Nanobody design against 4a-hydroxytetrahydrobiopterin dehydratase

Target, 4a-hydroxytetrahydrobiopterin dehydratase from Acidihalobacter: MSVTPPDGWTTSSAGPATWFKRFEFSDYARLRRFLDDMAALAEETGVHPDNIGFGRNYVNVTLEAQAEQDVQQGDFIQRLDRLSEQD

Starting nanobody, numbered sequentially along the chain: QVQLQESGGGLVQAGGSLRLSCAASGNTFGVNDMGWYRQAPGKEREFVAGIIGGLIVSADSVKGRFTISRDNAKNTVYLQMNSLKPEDTAVYYCAAYDSARGKTYWGQGTQVTVSS

Backbone model:
């Protein structure tokens, strides 16, 4: 099974795969809430992104892709996507 | 109830490095987020990097150049700034968020000046 990210996530460059997603927000308050919720989720699942960057209305999350059998990372990704949809 | 003391600012040539420190004292048990903002002359204060819960978060403008770390035993965060550019020139402010009280505390700021 290939190391293919779920919908909305992209694989960056050749070499060991990383999974990347840009989350966009209508205002900074929603962005900040997303960061807080992601922190709680990371503690719960034990999954910590390689990089979390942000601008005024977006958050970029980078994960080191794991073999297709990493259940905890899959759970983190699914739940993070749901957190971003809570407008 | 929480006092923040910044140190480590100064004048540095482009390409150089500085390390900022921010020590929190007082009633710090509710403080679970700490980080750095900066404000250049004539610009809005912007978030640079922080530790929110257990996550390290940084602005894309400093990604790969600035590293934040925390010593929980000392209630101190550090901002290692490498490959500094003139556009990094600003007053850098430490901030700490007390989630129990819903209040953000600010330091007085430390000047970082990057010359070309």
């Amino acid at each position: 099974m290939s190391v293919t990210p779920p919908d909305g996530w992209t694989t960056s460059s050749a070499g060991p795969a990383t999974w990347f997603k840009r989350f966009e927000f209508s205002d900074y308050a929603r962005l900040r809430r997303f960061l807080d919720d992601m922190a709680a989720l990371a503690e719960e699942t034990g999954v910590h992104p390689d990089n979390i960057g942000f601008g005024r209305n977006y958050v970029n999350v980078t994960l080191e892709a794991q073999a297709e059998q990493d259940v905890q990372q899959g759970d983190f990704i699914q739940r993070l996507d749901r957190l971003s949809e809570q407008d | 109830q929480v006092q923040l003391q910044e140190s480590g600012g100064g004048l540095v040539q482009a390409g150089g490095s500085l390390r900022l420190s921010c020590a929190a004292s007082g009633n710090t048990f509710g403080v679970n987020d700490m980080g750095w903002y900066r404000q250049a002359p004539g610009k809005e204060r912007e978030f640079v990097a922080g530790i929110i819960g257990g996550l390290i978060v940084s602005a894309d403008s400093v990604k790969g150049r600035f590293t934040i770390s925390r010593d929980n035993a000392k209630n101190t965060v550090y901002l290692q700034m490498n490959s500094l550019k003139p556009e990094d020139t600003a007053v850098y402010y430490c901030a700490a968020y007390d989630s129990a009280r819903g209040k953000t505390y600010w330091g007085q700021g430390t000047q970082v000046t990057v010359s070309s």

All structures and outcomes below were predicted by computer, and none was measured in the laboratory.

1. The first mutant combined Gly53Ser and Ala59Asp in the nanobody's CDR2, and the modelled interaction got weaker. In the parent, Gly53 had grazed target Ala39, while Ala59 had rested on target Phe54. The mutant had no reliable pose, so its contacts could not be read. A charge beside that aromatic ring may have been costly, but the two changes were not separated. Both were dropped.

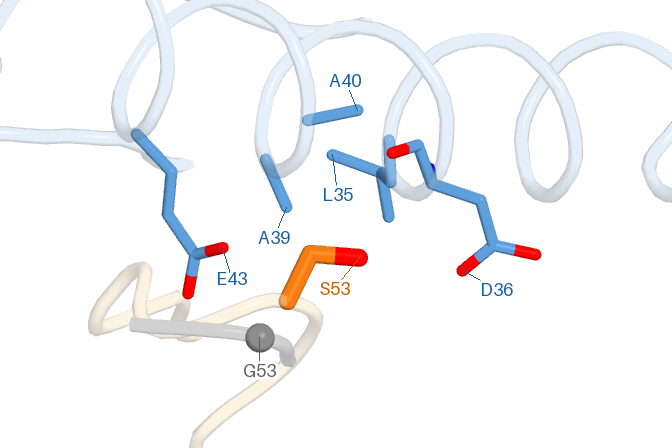
Gly53Ser laid onto the parent's pose near target Ala39 and Glu43, with the old side chain in gray, the new one in orange and target residues in blue. The close-ups each come from a single predicted structure, whose polar contacts are dashed; the text goes by what most predictions agree on, which may be fewer bonds.

2. Phe29Pro, in CDR1, left the modelled interaction about the same. Phe29 had made no consistent contact with the target, which may explain the tolerance, although the mutant's pose was uncertain. The parent was kept.

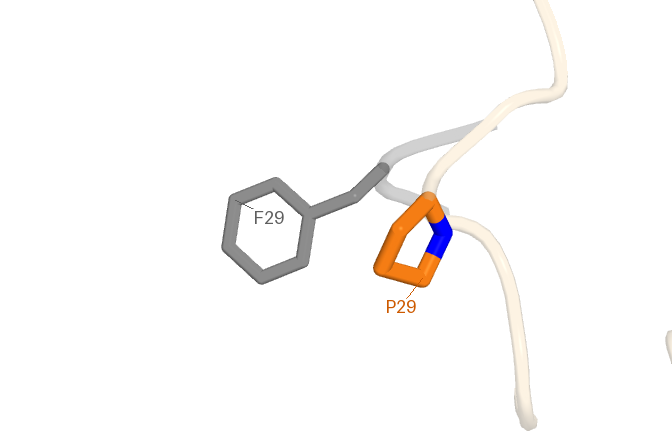
Phe29Pro, with no target residue near enough to be drawn.

3. With Ile52Leu in CDR2, the modelled interaction became stronger. Both side chains packed against Leu35 on a target helix, so the contacts alone did not explain the gain. Leucine is just as large but branches farther from the backbone, and perhaps fitted this hydrophobic spot better. This mutant became the parent.

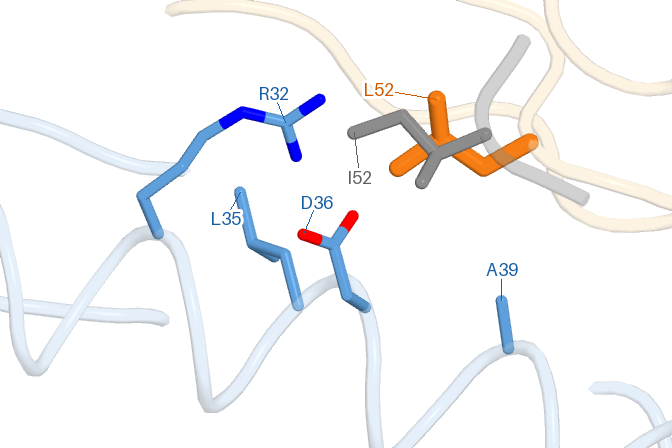
Ile52Leu beside target Arg32, Leu35, Asp36 and Ala39.

4. Gly54Leu and Ala59Gly, both in CDR2, made the modelled interaction much weaker. Nanobody Gly54 had only brushed His48 in a target loop, and Ala59 had lain against target Phe54. No dependable pose emerged. Removing alanine's methyl group could have cost hydrophobic packing, though the leucine might also have been responsible. Neither change was kept.

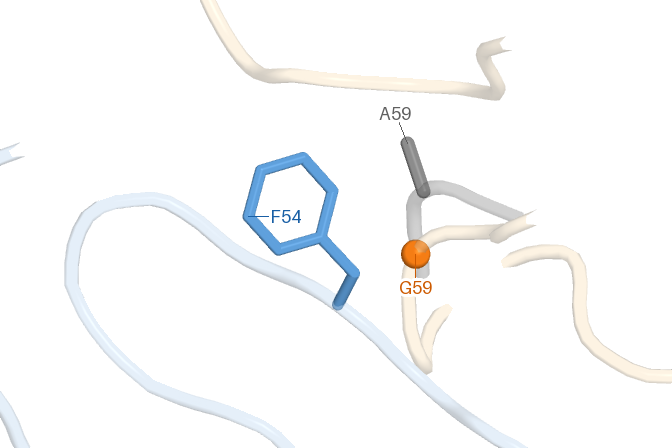
Ala59Gly next to target Phe54.

5. The next mutant carried Gly54Ser in CDR2 and Ala100Val in CDR3, and its modelled interaction was far weaker. The parent's Gly54 had lightly touched target His48, and its Ala100 had had no regular partner. With the mutant's pose unresolved, the contacts offered no explanation, and the parent stayed.

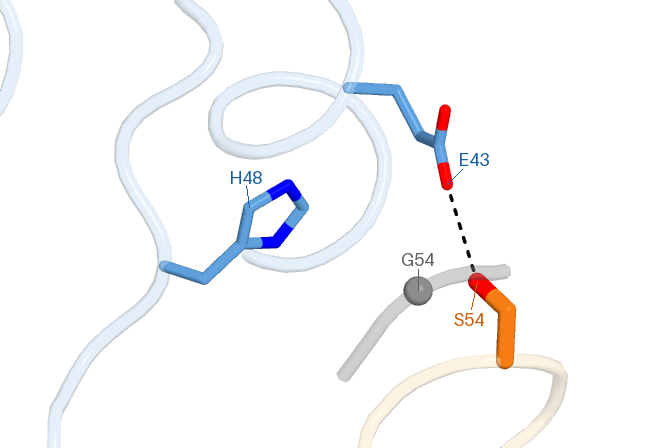
Gly54Ser near target Glu43 and His48.

6. Gly53Arg strengthened the modelled interaction. Where the parent's glycine had made no lasting contact, arginine lay along Ala39, Ala40 and Glu43 of the target helix and formed a salt bridge with Glu43. Its long aliphatic stem probably suited the small alanines while carrying a positive charge out to the glutamate. Nanobody framework residue Phe47 also gained packing against target Leu35. The change was carried forward.

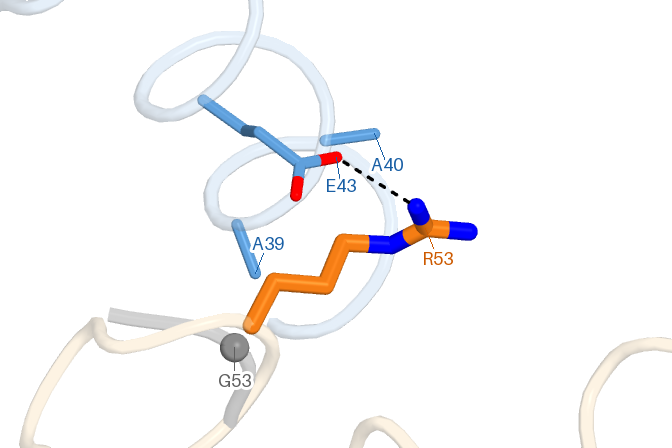
Gly53Arg with target Ala39, Ala40 and Glu43.

7. Asp33Asn in CDR1 came with Tyr97Leu in CDR3, and the modelled interaction grew stronger. Nanobody Asp33 had sat close to target Asp36, pairing two negative charges, whereas the neutral amide of asparagine hydrogen-bonded to it. Leu97 just reached the same aspartate, while Tyr97 had had no steady contact. Elsewhere, the nanobody gained hydrogen bonds from the Phe47 backbone to target Tyr28 and from Lys63 to the backbone of target Ile52. Its Arg53 lost packing on target Ala39, and its Ser58 lost backbone bonding with target Phe54. Relief of repulsion was a plausible cause, though neither change was tested alone. Both entered the parent.

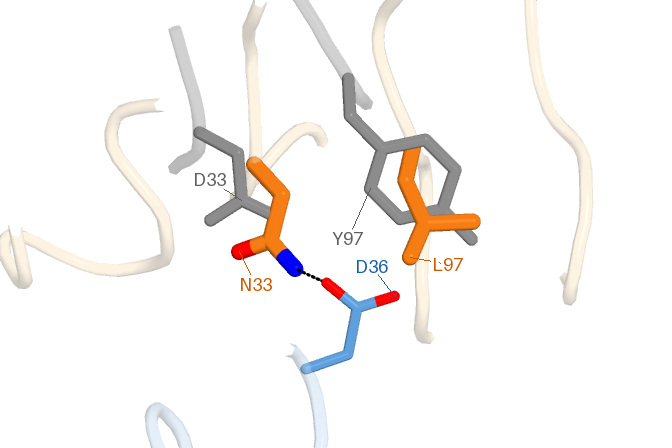
Asp33Asn and Tyr97Leu around target Asp36.

8. Leu97Phe weakened the modelled interaction. The leucine's light touch on target Asp36 disappeared, and phenylalanine found no consistent partner, much like the original tyrosine. An aromatic ring seemed less suitable here, although so slight a contact was a thin explanation. Leu97 was retained.

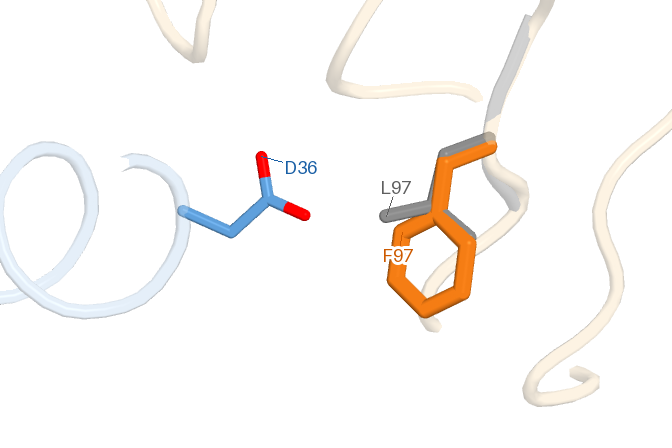
Leu97Phe near target Asp36.

9. Under Asn33Thr and Ala59Ser, the modelled interaction became much weaker. In the parent, Asn33 had hydrogen-bonded to target Asp36 and Ala59 had packed against target Phe54; the mutant could not be placed with confidence. Threonine's shorter reach may have broken the bond, or serine may have been a poor partner for the ring. Both changes were discarded.

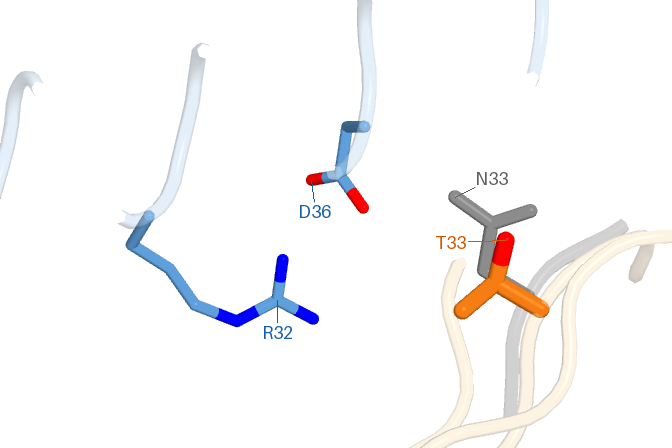
Asn33Thr laid onto the parent's pose beside target Arg32 and Asp36.

10. Val31Ile and Asn33Asp, both in CDR1, gave a far weaker modelled interaction. Nanobody position 31 made no regular contact with either side chain, but position 33 exchanged its hydrogen bond to target Asp36 for the old like-charge approach. The surrounding shifts seen in mutant 7 also reversed, including the hydrogen bonds of nanobody Phe47 and Lys63. This pointed to repulsion as the likely cause, without excluding an effect of Ile31. The parent was unchanged.

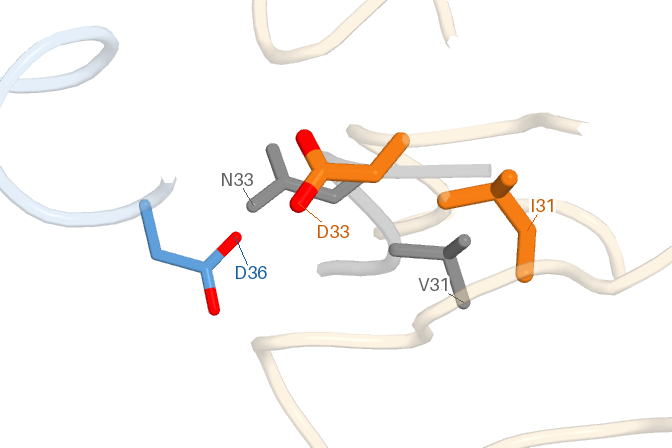
Asn33Asp and Val31Ile, with target Asp36.

11. Arg53Asn sharply weakened the modelled interaction. Arginine had packed against target Ala40 and Glu43 and formed the salt bridge to the latter, and no reliable pose was found without it. Asparagine, shorter and uncharged, presumably could replace neither role. Arg53 stayed.

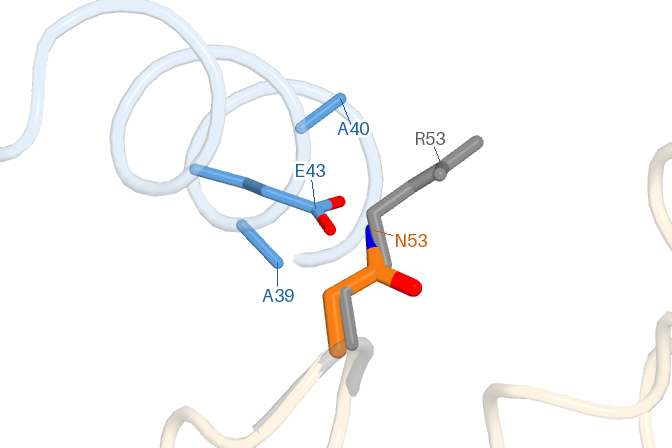
Arg53Asn facing target Ala39, Ala40 and Glu43.

12. With Leu52Glu and Val57Asn in CDR2, the modelled interaction was again much weaker. The parent's Leu52 had met target Leu35, and its Val57 had covered Ile52 and Phe54 on a target strand. The mutant's pose was uncertain. Polar groups pay to shed water and recover little against hydrophobic partners, so either change could have hurt. Neither was adopted.

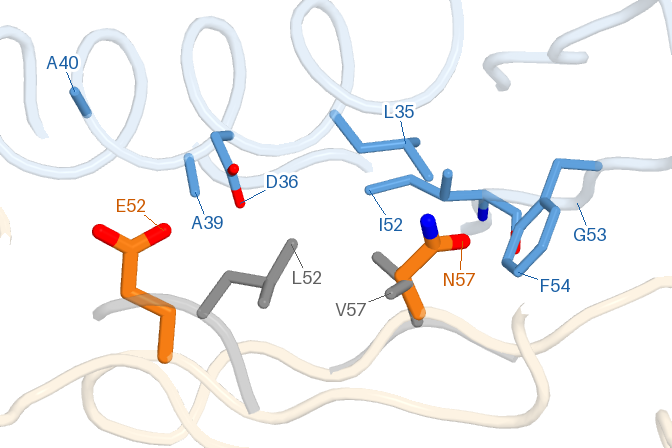
Leu52Glu and Val57Asn laid onto the parent's pose near target Leu35, Asp36, Ile52 and Phe54.

13. Val57Met and Ala59Gln made no appreciable difference to the modelled interaction. Methionine kept valine's contact with target Ile52 and reached Leu35 and Ala39, but gave up target Phe54. Glutamine packed on that ring as alanine had, perhaps through its methylene groups. Nanobody Arg53 regained target Ala39, while nanobody Leu55 lost target Met38. The packing seemed rearranged rather than improved, and the parent was kept.

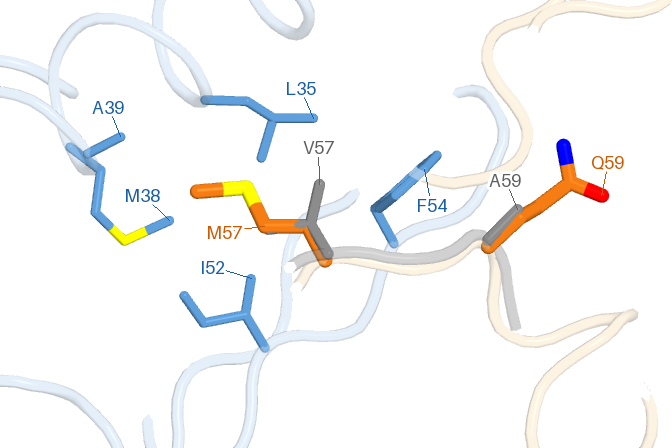
Val57Met and Ala59Gln among target Leu35, Met38, Ala39, Ile52 and Phe54.

14. Leu52Tyr left the modelled interaction far weaker. Leucine had fitted against target Leu35, whereas the tyrosine mutant had no trustworthy pose. The large ring and its hydroxyl probably did not suit a spot that had accepted isoleucine and favored leucine. Leu52 remained.

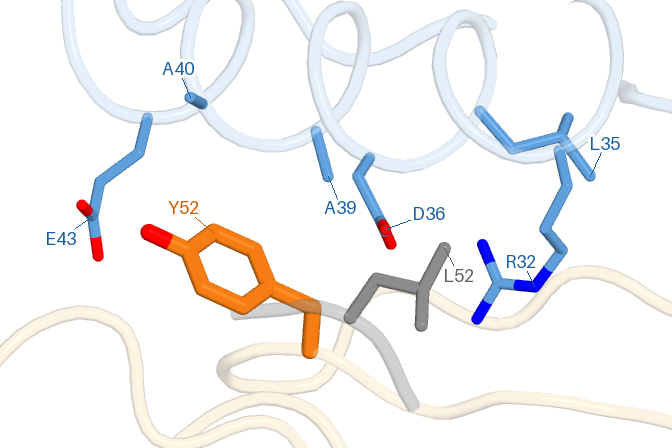
Leu52Tyr laid onto the parent's pose near target Arg32, Leu35, Asp36 and Ala39.

15. After Arg53Ser, the modelled interaction became much weaker. Serine touched target Ala39 and hydrogen-bonded to Glu43, but the salt bridge and the packing on Ala40 and Glu43 were gone. Nanobody Ser58 recovered its backbone bonding with target Phe54, while nanobody Asn33 and Lys63 lost their hydrogen bonds. As with asparagine, a short neutral side chain appeared to be no substitute for arginine's length and charge. The change was dropped.

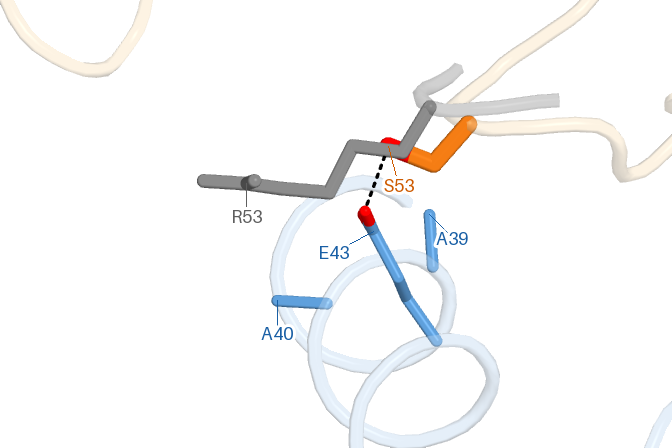
Arg53Ser beside target Ala39, Ala40 and Glu43.

16. Asn32Thr in CDR1 and Gly54Arg in CDR2 made the modelled interaction stronger. Nanobody position 32 had no steady contact before or after. Arg54 grazed target His48, where this parent's glycine had had no regular partner, and nanobody Arg53 regained packing on target Ala39. These small differences did not clearly explain the gain or assign it to either change. They did show that position 54 need not be glycine, despite mutants 4 and 5. Both changes were kept.

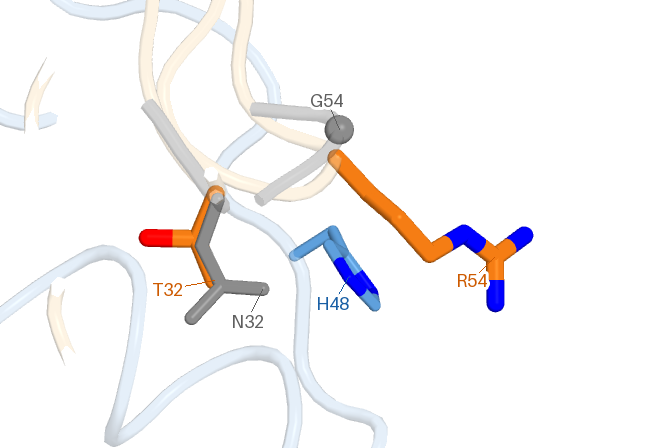
Gly54Arg and Asn32Thr, with target His48.

Mutant 16 was the best design overall, with a confidently predicted interface and a modelled interaction far stronger than at the start. It carried Asn32Thr, Asp33Asn, Ile52Leu, Gly53Arg, Gly54Arg and Tyr97Leu.

Final nanobody: QVQLQESGGGLVQAGGSLRLSCAASGNTFGVTNMGWYRQAPGKEREFVAGILRRLIVSADSVKGRFTISRDNAKNTVYLQMNSLKPEDTAVYYCAALDSARGKTYWGQGTQVTVSS

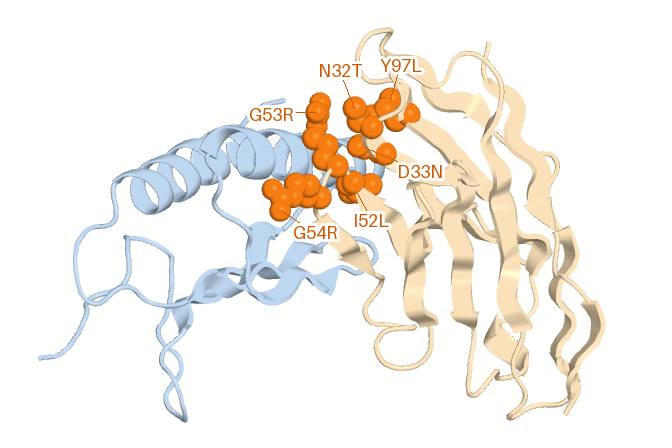
The final complex, with the target in pale blue, the nanobody in pale orange and the side chains that differ from the start as orange spheres.

Taken together, the predictions favored a hydrophobic center spanning the target's helix and strand. Nanobody Leu52 met target Leu35, and nanobody Leu55 lay against Met38, Ala39, Ala42, His48 and Ile52. The nanobody's Val57 covered target Ile52 and Phe54, and its Ala59 also rested on that ring; methionine and glutamine were tolerated as a pair at these two positions.

The framework contributed as well. Phe47 packed against target Arg32, Leu35 and Phe54, and Tyr37 hydrogen-bonded to target Arg32. Asp60 and Lys63 bonded to the backbone of the target strand. These four nanobody residues and Leu55 were never varied, so their importance was inferred from contacts alone.

At the acidic helix residues, the predictions favored a long, positive side chain at nanobody position 53 for target Glu43, and a neutral amide at position 33 for target Asp36. Leucine was preferred to phenylalanine at position 97. They argued against short neutral residues at 53 and tyrosine at 52. On the less certain evidence of paired changes, they also disfavored aspartate or threonine at 33, glutamate at 52, asparagine at 57, and aspartate, glycine or serine at 59.